Researcher: The target is a Cys-rich protein from Spirochaetia, possibly just one domain of it: MKFITKTMGILGAIFLSATLLTHCGSEESASCFQQEALGSCKYLCEKGNMEACHKEAELGQSGCFEKEDPAACSMICETKNLSGPHPEAAPYCEKHQELCKLEKNKDRFDCEMFSS

The starting nanobody, numbered sequentially, is: QVQLVESGGGLVQAGGSLRLSCAASGSIPHVIRVGWYRQAPGKQRELVATILGNGMTYYADSVKGRFTISRDNAKNTVYLQMNSLKPEDTAVYYCRHVLRVGYGYTSYWGQGTQVTVSS

Here is the predicted structure of the unmutated complex.
Amino acid sequence: MKFITKTMGILGAIFLSATLLTHCGSEESASCFQQEALGSCKYLCEKGNMEACHKEAELGQSGCFEKEDPAACSMICETKNLSGPHPEAAPYCEKHQELCKLEKNKDRFDCEMFSS
Amino acid sequence: QVQLVESGGGLVQAGGSLRLSCAASGSIPHVIRVGWYRQAPGKQRELVATILGNGMTYYADSVKGRFTISRDNAKNTVYLQMNSLKPEDTAVYYCRHVLRVGYGYTSYWGQGTQVTVSS
């Protein structure tokens, strides 16, 4: 255990922390708030963390509309419980469909519902 | 682990109706969408209808206005109401549940139910 922590680089420390810990709350919190991973914020929000819900809404808006990332649009569009700080899903669903029509995005997993 | 049981297929005359059911049992964490797909002989499997966790629906152009996807959360069951059926709708129909697992996705497929539309 001690030697594993000594031999890891920054990237290796992050990965090894995920494999050594049984889904610790501090690992998910760092992923959401420090690394700004939308999926981690969504997970924490679904578990009742309201600060993570605010962060998810922020990251979703910028990822979907500013960065035009279909995955960000999809994550907010697919949200089951749209309450609290979450924006309305409809604009995200529309943007998701729009982005998935682009040739570069047609074969993405998060676009497959539009490929008939 | 999700287990899916499809039912409601069969033989029907053109213009008729069928309702397909996809009952999910076992542990059902984080289902983000459910889709109905179909595969006719010699053709690729195609998406027919999708319902998202928030209740929004999407349909293939070939079935819009005739097919309706819906969900009964109390029974963990998703339905496909198929009206005004055409011989071209003949296929094996599959339901698919897409689940979020950690940072990724996984999906489960039913074994399929045959729909045959005679002219």

Modeller: Every structure and binding outcome here is a prediction, with no measurement behind it.

Researcher: Which way does affinity move with arginine 96 to lysine and arginine 100 to isoleucine, both in the binder's CDR3?

Modeller: Upward, in the prediction. Lys96 keeps the salt bridge to the target's Glu112 and adds contact with its Phe109. Arg100 pairs with the target's Glu78 but sits near the like-charged Lys42, whereas Ile100 nestles against Gly39, Lys42 and Met75. Trading repulsion for nonpolar contact may help, though neither substitution is tested alone. This mutant becomes the baseline.

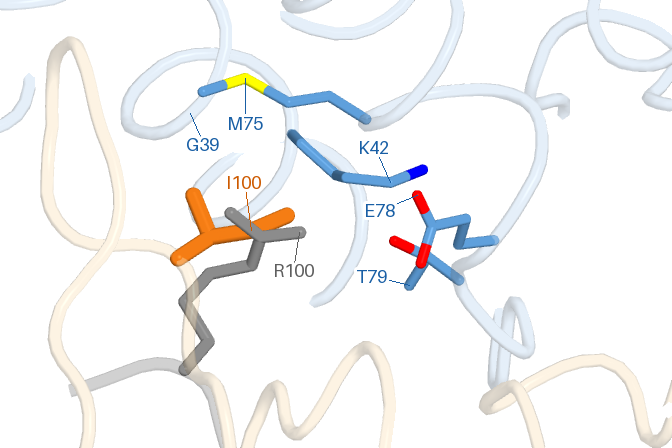
Arginine 100 to isoleucine near target Gly39, Lys42 and Met75, with the old side chain gray, the new one orange and target residues blue. Only one of the repeated predictions is pictured each time, with dashes for its possible hydrogen bonds; a bond that most other predictions lack is treated as absent in the text.

Researcher: Do threonine 50 to serine, asparagine 54 to tyrosine and tyrosine 105 to tryptophan bring stronger binding?

Modeller: No, predicted binding weakens sharply, and no reliable pose emerges. In the baseline, Thr50 only grazes the target's Met113, but Asn54 in CDR2 hydrogen bonds to the backbone of target Cys77 and Glu78, and Tyr105 to target Ala71 and Ser74. Larger rings may not fit those polar sites.

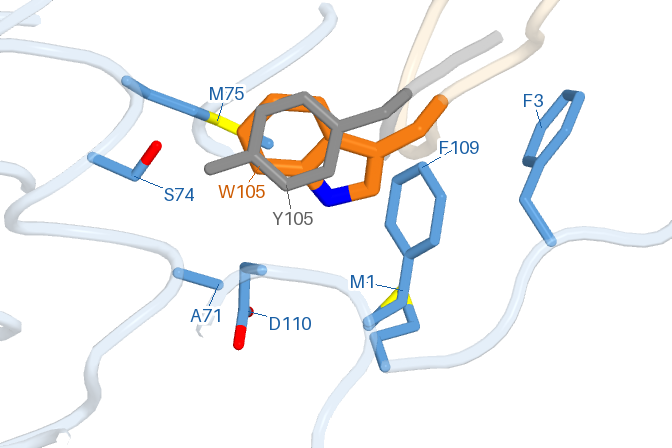
Tyrosine 105 to tryptophan, with target Ala71, Ser74, Met75, Phe109 and Asp110.

Researcher: Say we introduce leucine 52 to isoleucine, glycine 53 to serine and isoleucine 100 to arginine. Gain, loss or no real change?

Modeller: A predicted loss. The binder shifts: residue 52 moves from the target's Glu78 to Cys77, and Ser53 bonds to the Glu78 backbone and touches Lys80. Arg100 finds a salt bridge with target Glu46, but gives up Gly39 and Met75 and again sits near Lys42. That repulsion may contribute.

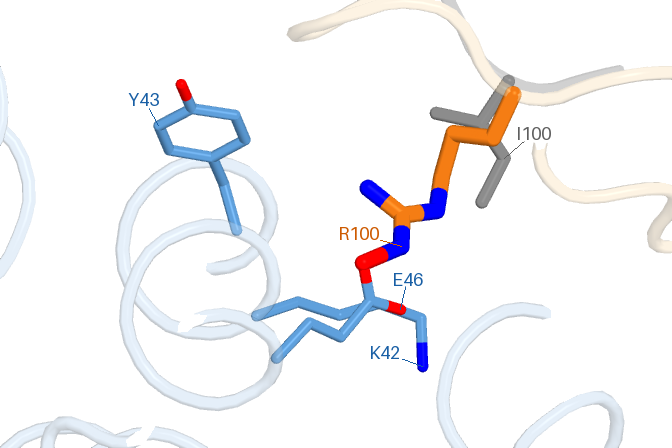
Isoleucine 100 to arginine near target Lys42, Tyr43 and Glu46, with the old binder laid onto the new pose.

Researcher: Where does affinity go with isoleucine 32 to phenylalanine and asparagine 54 to serine?

Modeller: Steeply downward, as modelled, with no trustworthy placement. Ile32 in CDR1 and Asn54 both lean on the target's Glu78 in the baseline. Serine may be too short to bond to the neighbouring Cys77 backbone, but this pair cannot assign blame.

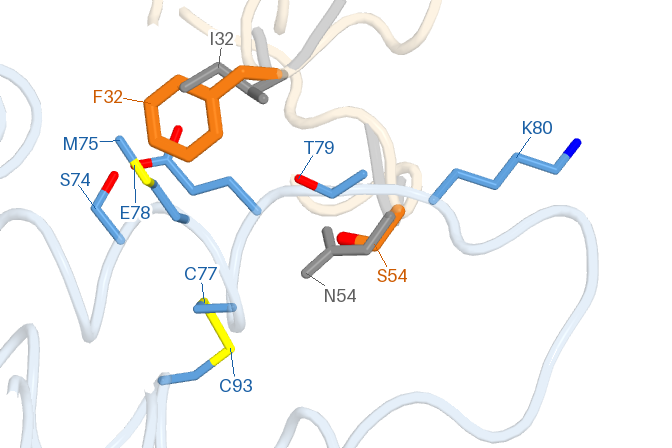
Asparagine 54 to serine and isoleucine 32 to phenylalanine, laid onto the earlier pose near target Cys77, Glu78 and Thr79.

Researcher: Does isoleucine 32 to phenylalanine strengthen binding when paired with isoleucine 100 to arginine?

Modeller: No, computed binding is much weaker, and the pose is uncertain. The mutant enlarges the side chain beside the target's Glu78 and restores a positive charge near its Lys42. Either could be responsible.

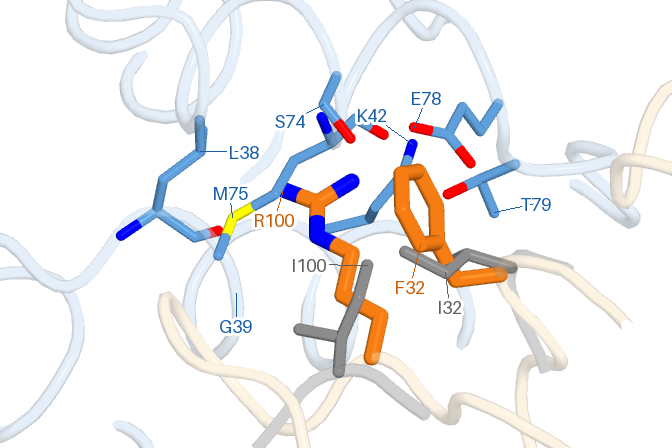
Isoleucine 100 to arginine and isoleucine 32 to phenylalanine, laid onto the earlier pose near target Lys42, Met75 and Glu78.

Researcher: Suppose we make isoleucine 32 to leucine, arginine 33 to tryptophan and isoleucine 100 to phenylalanine. Gain or loss?

Modeller: A large predicted loss, without a dependable pose. The baseline's Arg33 in CDR1 forms a salt bridge with target Glu78 and a hydrogen bond with Ser74. Tryptophan cannot supply that charge, although the changes beside Glu78 and Met75 at binder positions 32 and 100 may also matter.

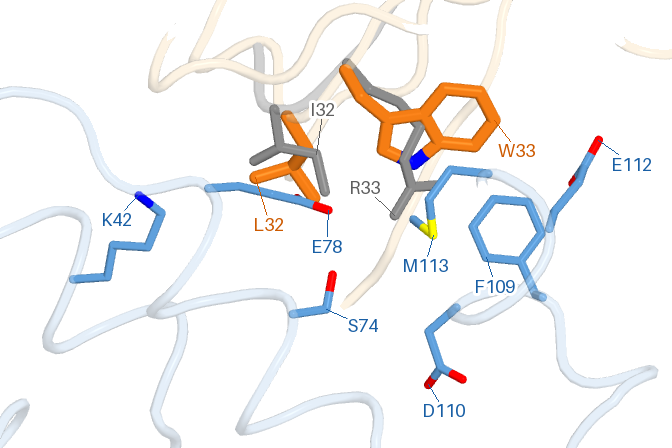
Arginine 33 to tryptophan and isoleucine 32 to leucine, with target Ser74, Glu78 and Met113.

Researcher: Which direction does affinity take with arginine 33 to tyrosine, leucine 52 to methionine and isoleucine 100 to arginine?

Modeller: Far downward in the prediction, which settles on no clear arrangement. Methionine is a mild replacement for Leu52 against the target's Glu78. I suspect the loss of Arg33's salt bridge, or the charge reintroduced near target Lys42.

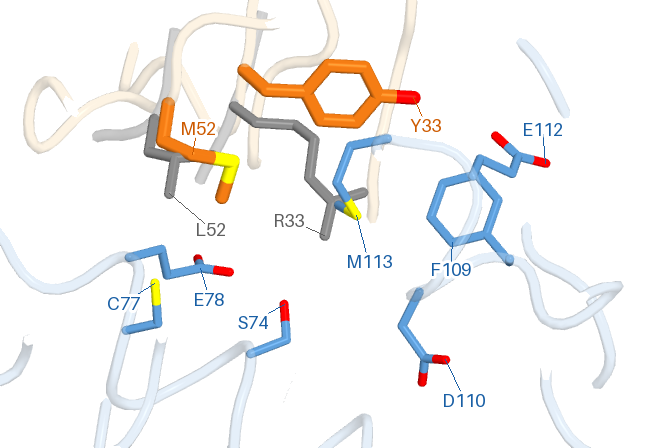
Arginine 33 to tyrosine and leucine 52 to methionine, with target Ser74, Cys77, Glu78 and Met113.

Researcher: Does glycine 102 to lysine alone make binding stronger?

Modeller: No, it is predicted to be far weaker, with no credible docking. Gly102 in CDR3 makes a backbone hydrogen bond with the target's Gly39. Such a close approach probably leaves little room for a long side chain, or needs a loop shape that glycine adopts easily.

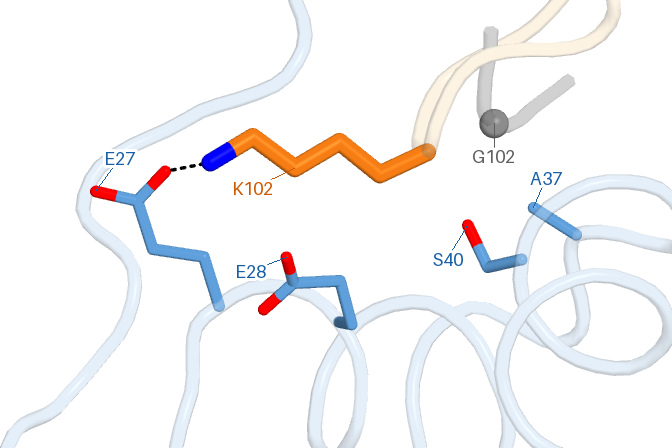
Glycine 102 to lysine, with target Glu27, Glu28, Ala37 and Ser40.

Researcher: Say we put in histidine 30 to tyrosine, arginine 33 to phenylalanine and threonine 50 to tyrosine. What results?

Modeller: A heavy computed loss, and the binder cannot be placed reliably. His30 rests on the target's Tyr43 in the baseline. Besides altering that contact, the mutant removes Arg33's charge and adds bulk near target Met113, so the cause is unresolved.

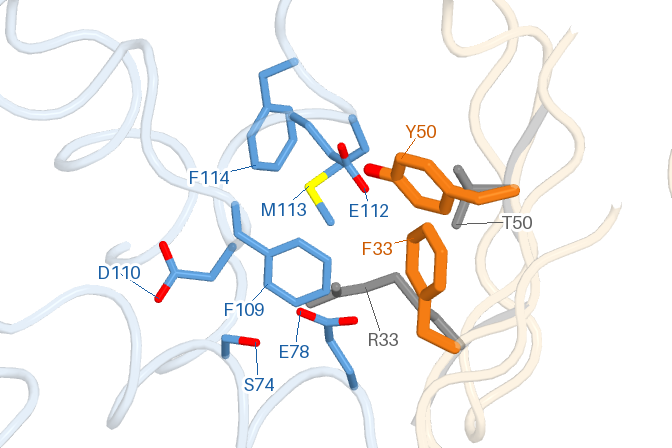
Arginine 33 to phenylalanine and threonine 50 to tyrosine, laid onto the earlier pose near target Glu78, Glu112 and Met113.

Researcher: How does affinity move with glycine 53 to glutamate, lysine 96 to arginine and tyrosine 103 to arginine?

Modeller: Upward, as modelled. Glu53 keeps the backbone bond to target Glu78 and adds contact with Thr79 and Lys80. Arg96 meets Phe109 and Glu112 just as lysine does. Arg103 retains tyrosine's contact with target Ala37 and its bond to the Gln35 backbone, losing the other Gln35 contacts. The added CDR2 contact may explain the gain, but nothing isolates it. All three enter the baseline.

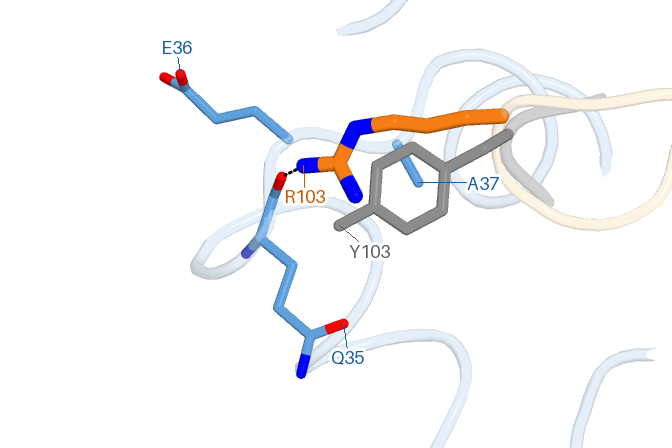
Tyrosine 103 to arginine, with target Gln35, Glu36 and Ala37.

Researcher: Does isoleucine 32 to phenylalanine, now by itself, give stronger binding?

Modeller: Yes, stronger binding is predicted, and it joins the baseline. Ile32 touches the target's Glu78 and Thr79, while Phe32 spans Glu78 and Met75, whose nonpolar side chain suits a ring. The binder's Arg33 trades target Ser74 and Met113 for bonds to the backbone of Phe109 and Asp110. The earlier losses with phenylalanine therefore probably reflect its companion substitutions or the older baseline.

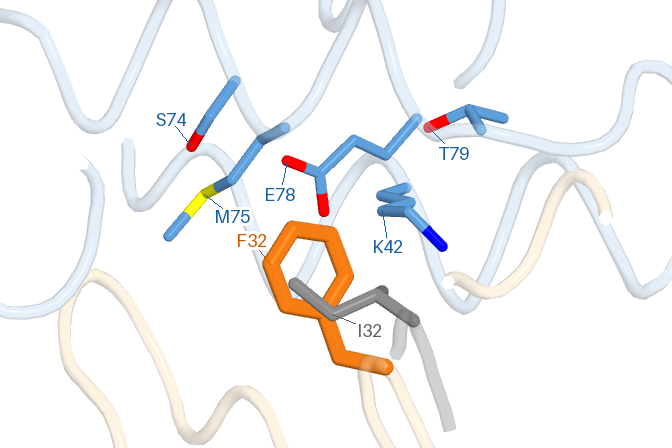
Isoleucine 32 to phenylalanine, with target Ser74, Met75, Glu78 and Thr79.

Researcher: Suppose we add leucine 52 to methionine and valine 101 to threonine. Gain, loss or neither?

Modeller: A predicted gain, and both are carried forward. Met52 lies against the target's Glu78 as leucine does, and residue 101 has no lasting target contact either way. Nearby, the binder's Glu53 bonds to the backbone of target Glu78 and Lys80 but loses a salt bridge to Lys42. The contacts do not clearly explain the gain.

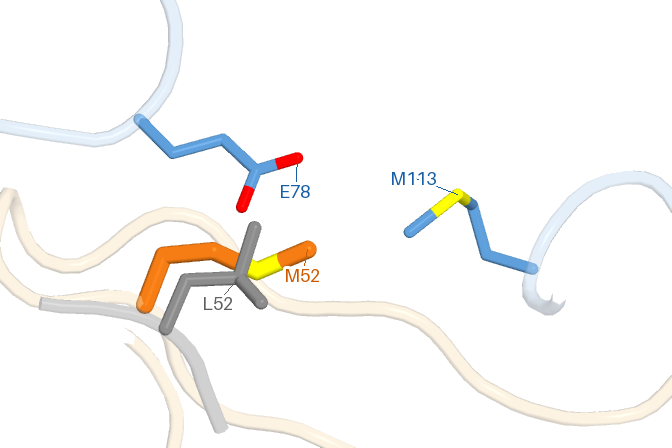
Leucine 52 to methionine, with target Glu78 and Met113.

Researcher: Which way does affinity go with histidine 30 to glycine and arginine 33 to tyrosine?

Modeller: Sharply downward by prediction, leaving the pose undetermined. Glycine removes the side chain touching target Tyr43 and Glu46. Tyrosine is unlikely to replace Arg33, which links the target's Glu78 to the backbone of Phe109 and Asp110.

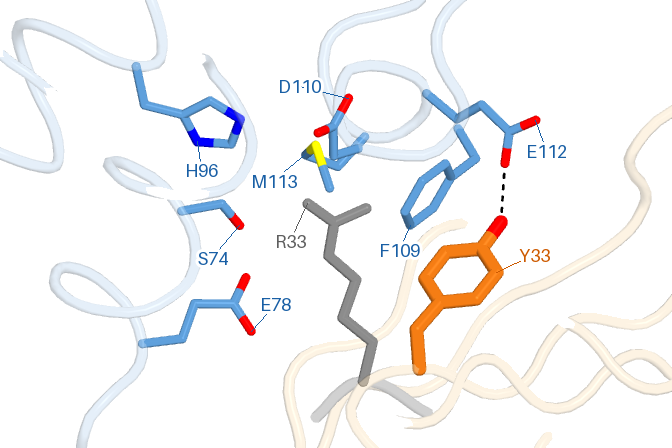
Arginine 33 to tyrosine, with target Glu78, Phe109 and Asp110.

Researcher: Does asparagine 54 to serine alone improve binding?

Modeller: No, modelled binding weakens greatly. Ser54 still touches target Glu78 and Thr79 and bonds to the Glu78 backbone, but the bond to Cys77 disappears. The binder's Tyr105 also loses its bond to target Asp110. Asparagine's amide seems to have the right reach here.

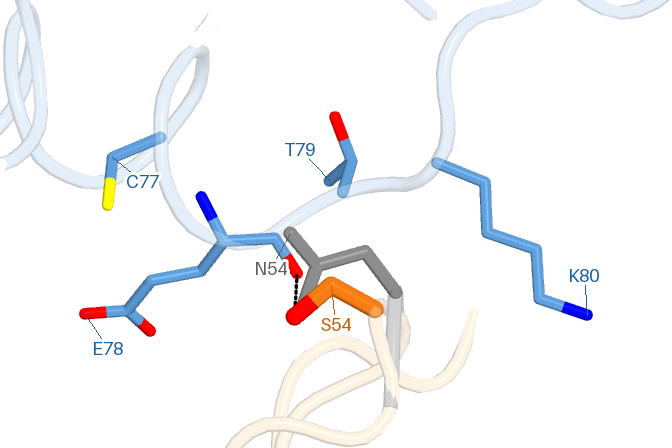
Asparagine 54 to serine, with target Cys77, Glu78 and Thr79.

Researcher: Say we make phenylalanine 32 to tyrosine and tyrosine 105 to leucine. Gain or loss?

Modeller: A large predicted loss. Tyr32 makes new hydrogen bonds to target Ser74, Glu78 and the Met75 backbone, but its ring keeps only Met75 from phenylalanine's broader patch. Leu105 keeps Met75 while losing Phe109 and Asp110, and the binder's Arg33 loses its backbone bonds there too. The new bonds apparently cannot compensate.

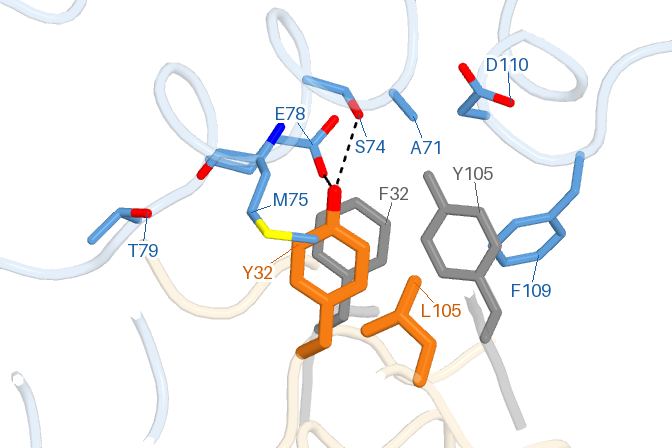
Phenylalanine 32 to tyrosine and tyrosine 105 to leucine, with target Ser74, Met75, Glu78, Phe109 and Asp110.

Researcher: Where does affinity head with arginine 33 to tyrosine and glycine 102 to glutamine?

Modeller: Far downward, as computed, with no convincing pose. The mutant removes the charge paired with target Glu78 and adds a side chain where CDR3 meets target Gly39. Either could suffice.

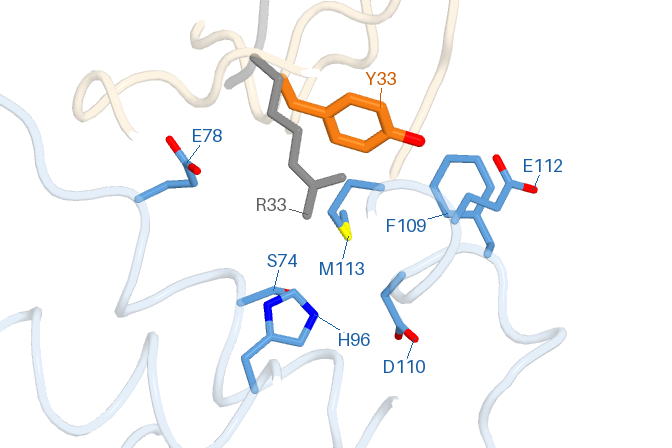
Arginine 33 to tyrosine, with target Ser74, Glu78, Phe109 and Asp110.

Researcher: Do asparagine 54 to arginine, glycine 102 to serine and tyrosine 105 to glutamate bring stronger binding?

Modeller: No, predicted binding is much weaker and the binder shifts. Arg54 leaves target Cys77 and Glu78 for a salt bridge with Glu46, and Ser102 bonds to Glu36 instead of Gly39. Glu105 pairs with target Arg108 but sits near the like-charged Asp110, abandoning Met75 and Phe109. The new salt bridges seem a poor exchange.

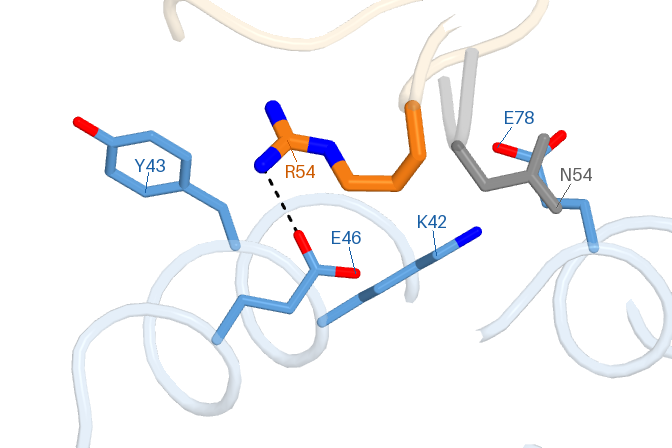
Asparagine 54 to arginine near target Lys42, Glu46 and Glu78, with the old binder laid onto the new pose.

Researcher: Which design is best overall?

Modeller: The baseline carrying Phe32, Met52, Glu53, Ile100, Thr101 and Arg103, which has a confidently modelled interface and is predicted to bind far better than the start: QVQLVESGGGLVQAGGSLRLSCAASGSIPHVFRVGWYRQAPGKQRELVATIMENGMTYYADSVKGRFTISRDNAKNTVYLQMNSLKPEDTAVYYCRHVLITGRGYTSYWGQGTQVTVSS

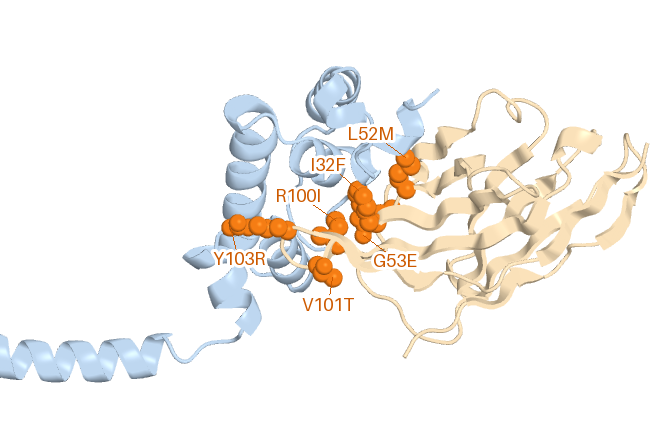
The final complex, with the target pale blue, the binder pale orange and side chains that differ from the start as orange spheres.

Researcher: What does this target want from a binder?

Modeller: The predictions favor a grip on the target's Met75 to Lys80 stretch and its Phe109 to Met113 patch, with the binder's Arg33 linking them. They favor Asn54 for bonding to the target backbone, and Gly102 for the close approach to target Gly39. Around the target's Met75, they favor nonpolar surface from Phe32, Ile100 and Tyr105, whose hydroxyl also reaches Asp110. Binder position 96 accepts lysine or arginine.

They disfavor shortening Asn54 and putting lysine at binder position 102. Aromatics at 33, replacements of Tyr105 and a return to arginine at 100 also look best avoided, though those appear only alongside other substitutions.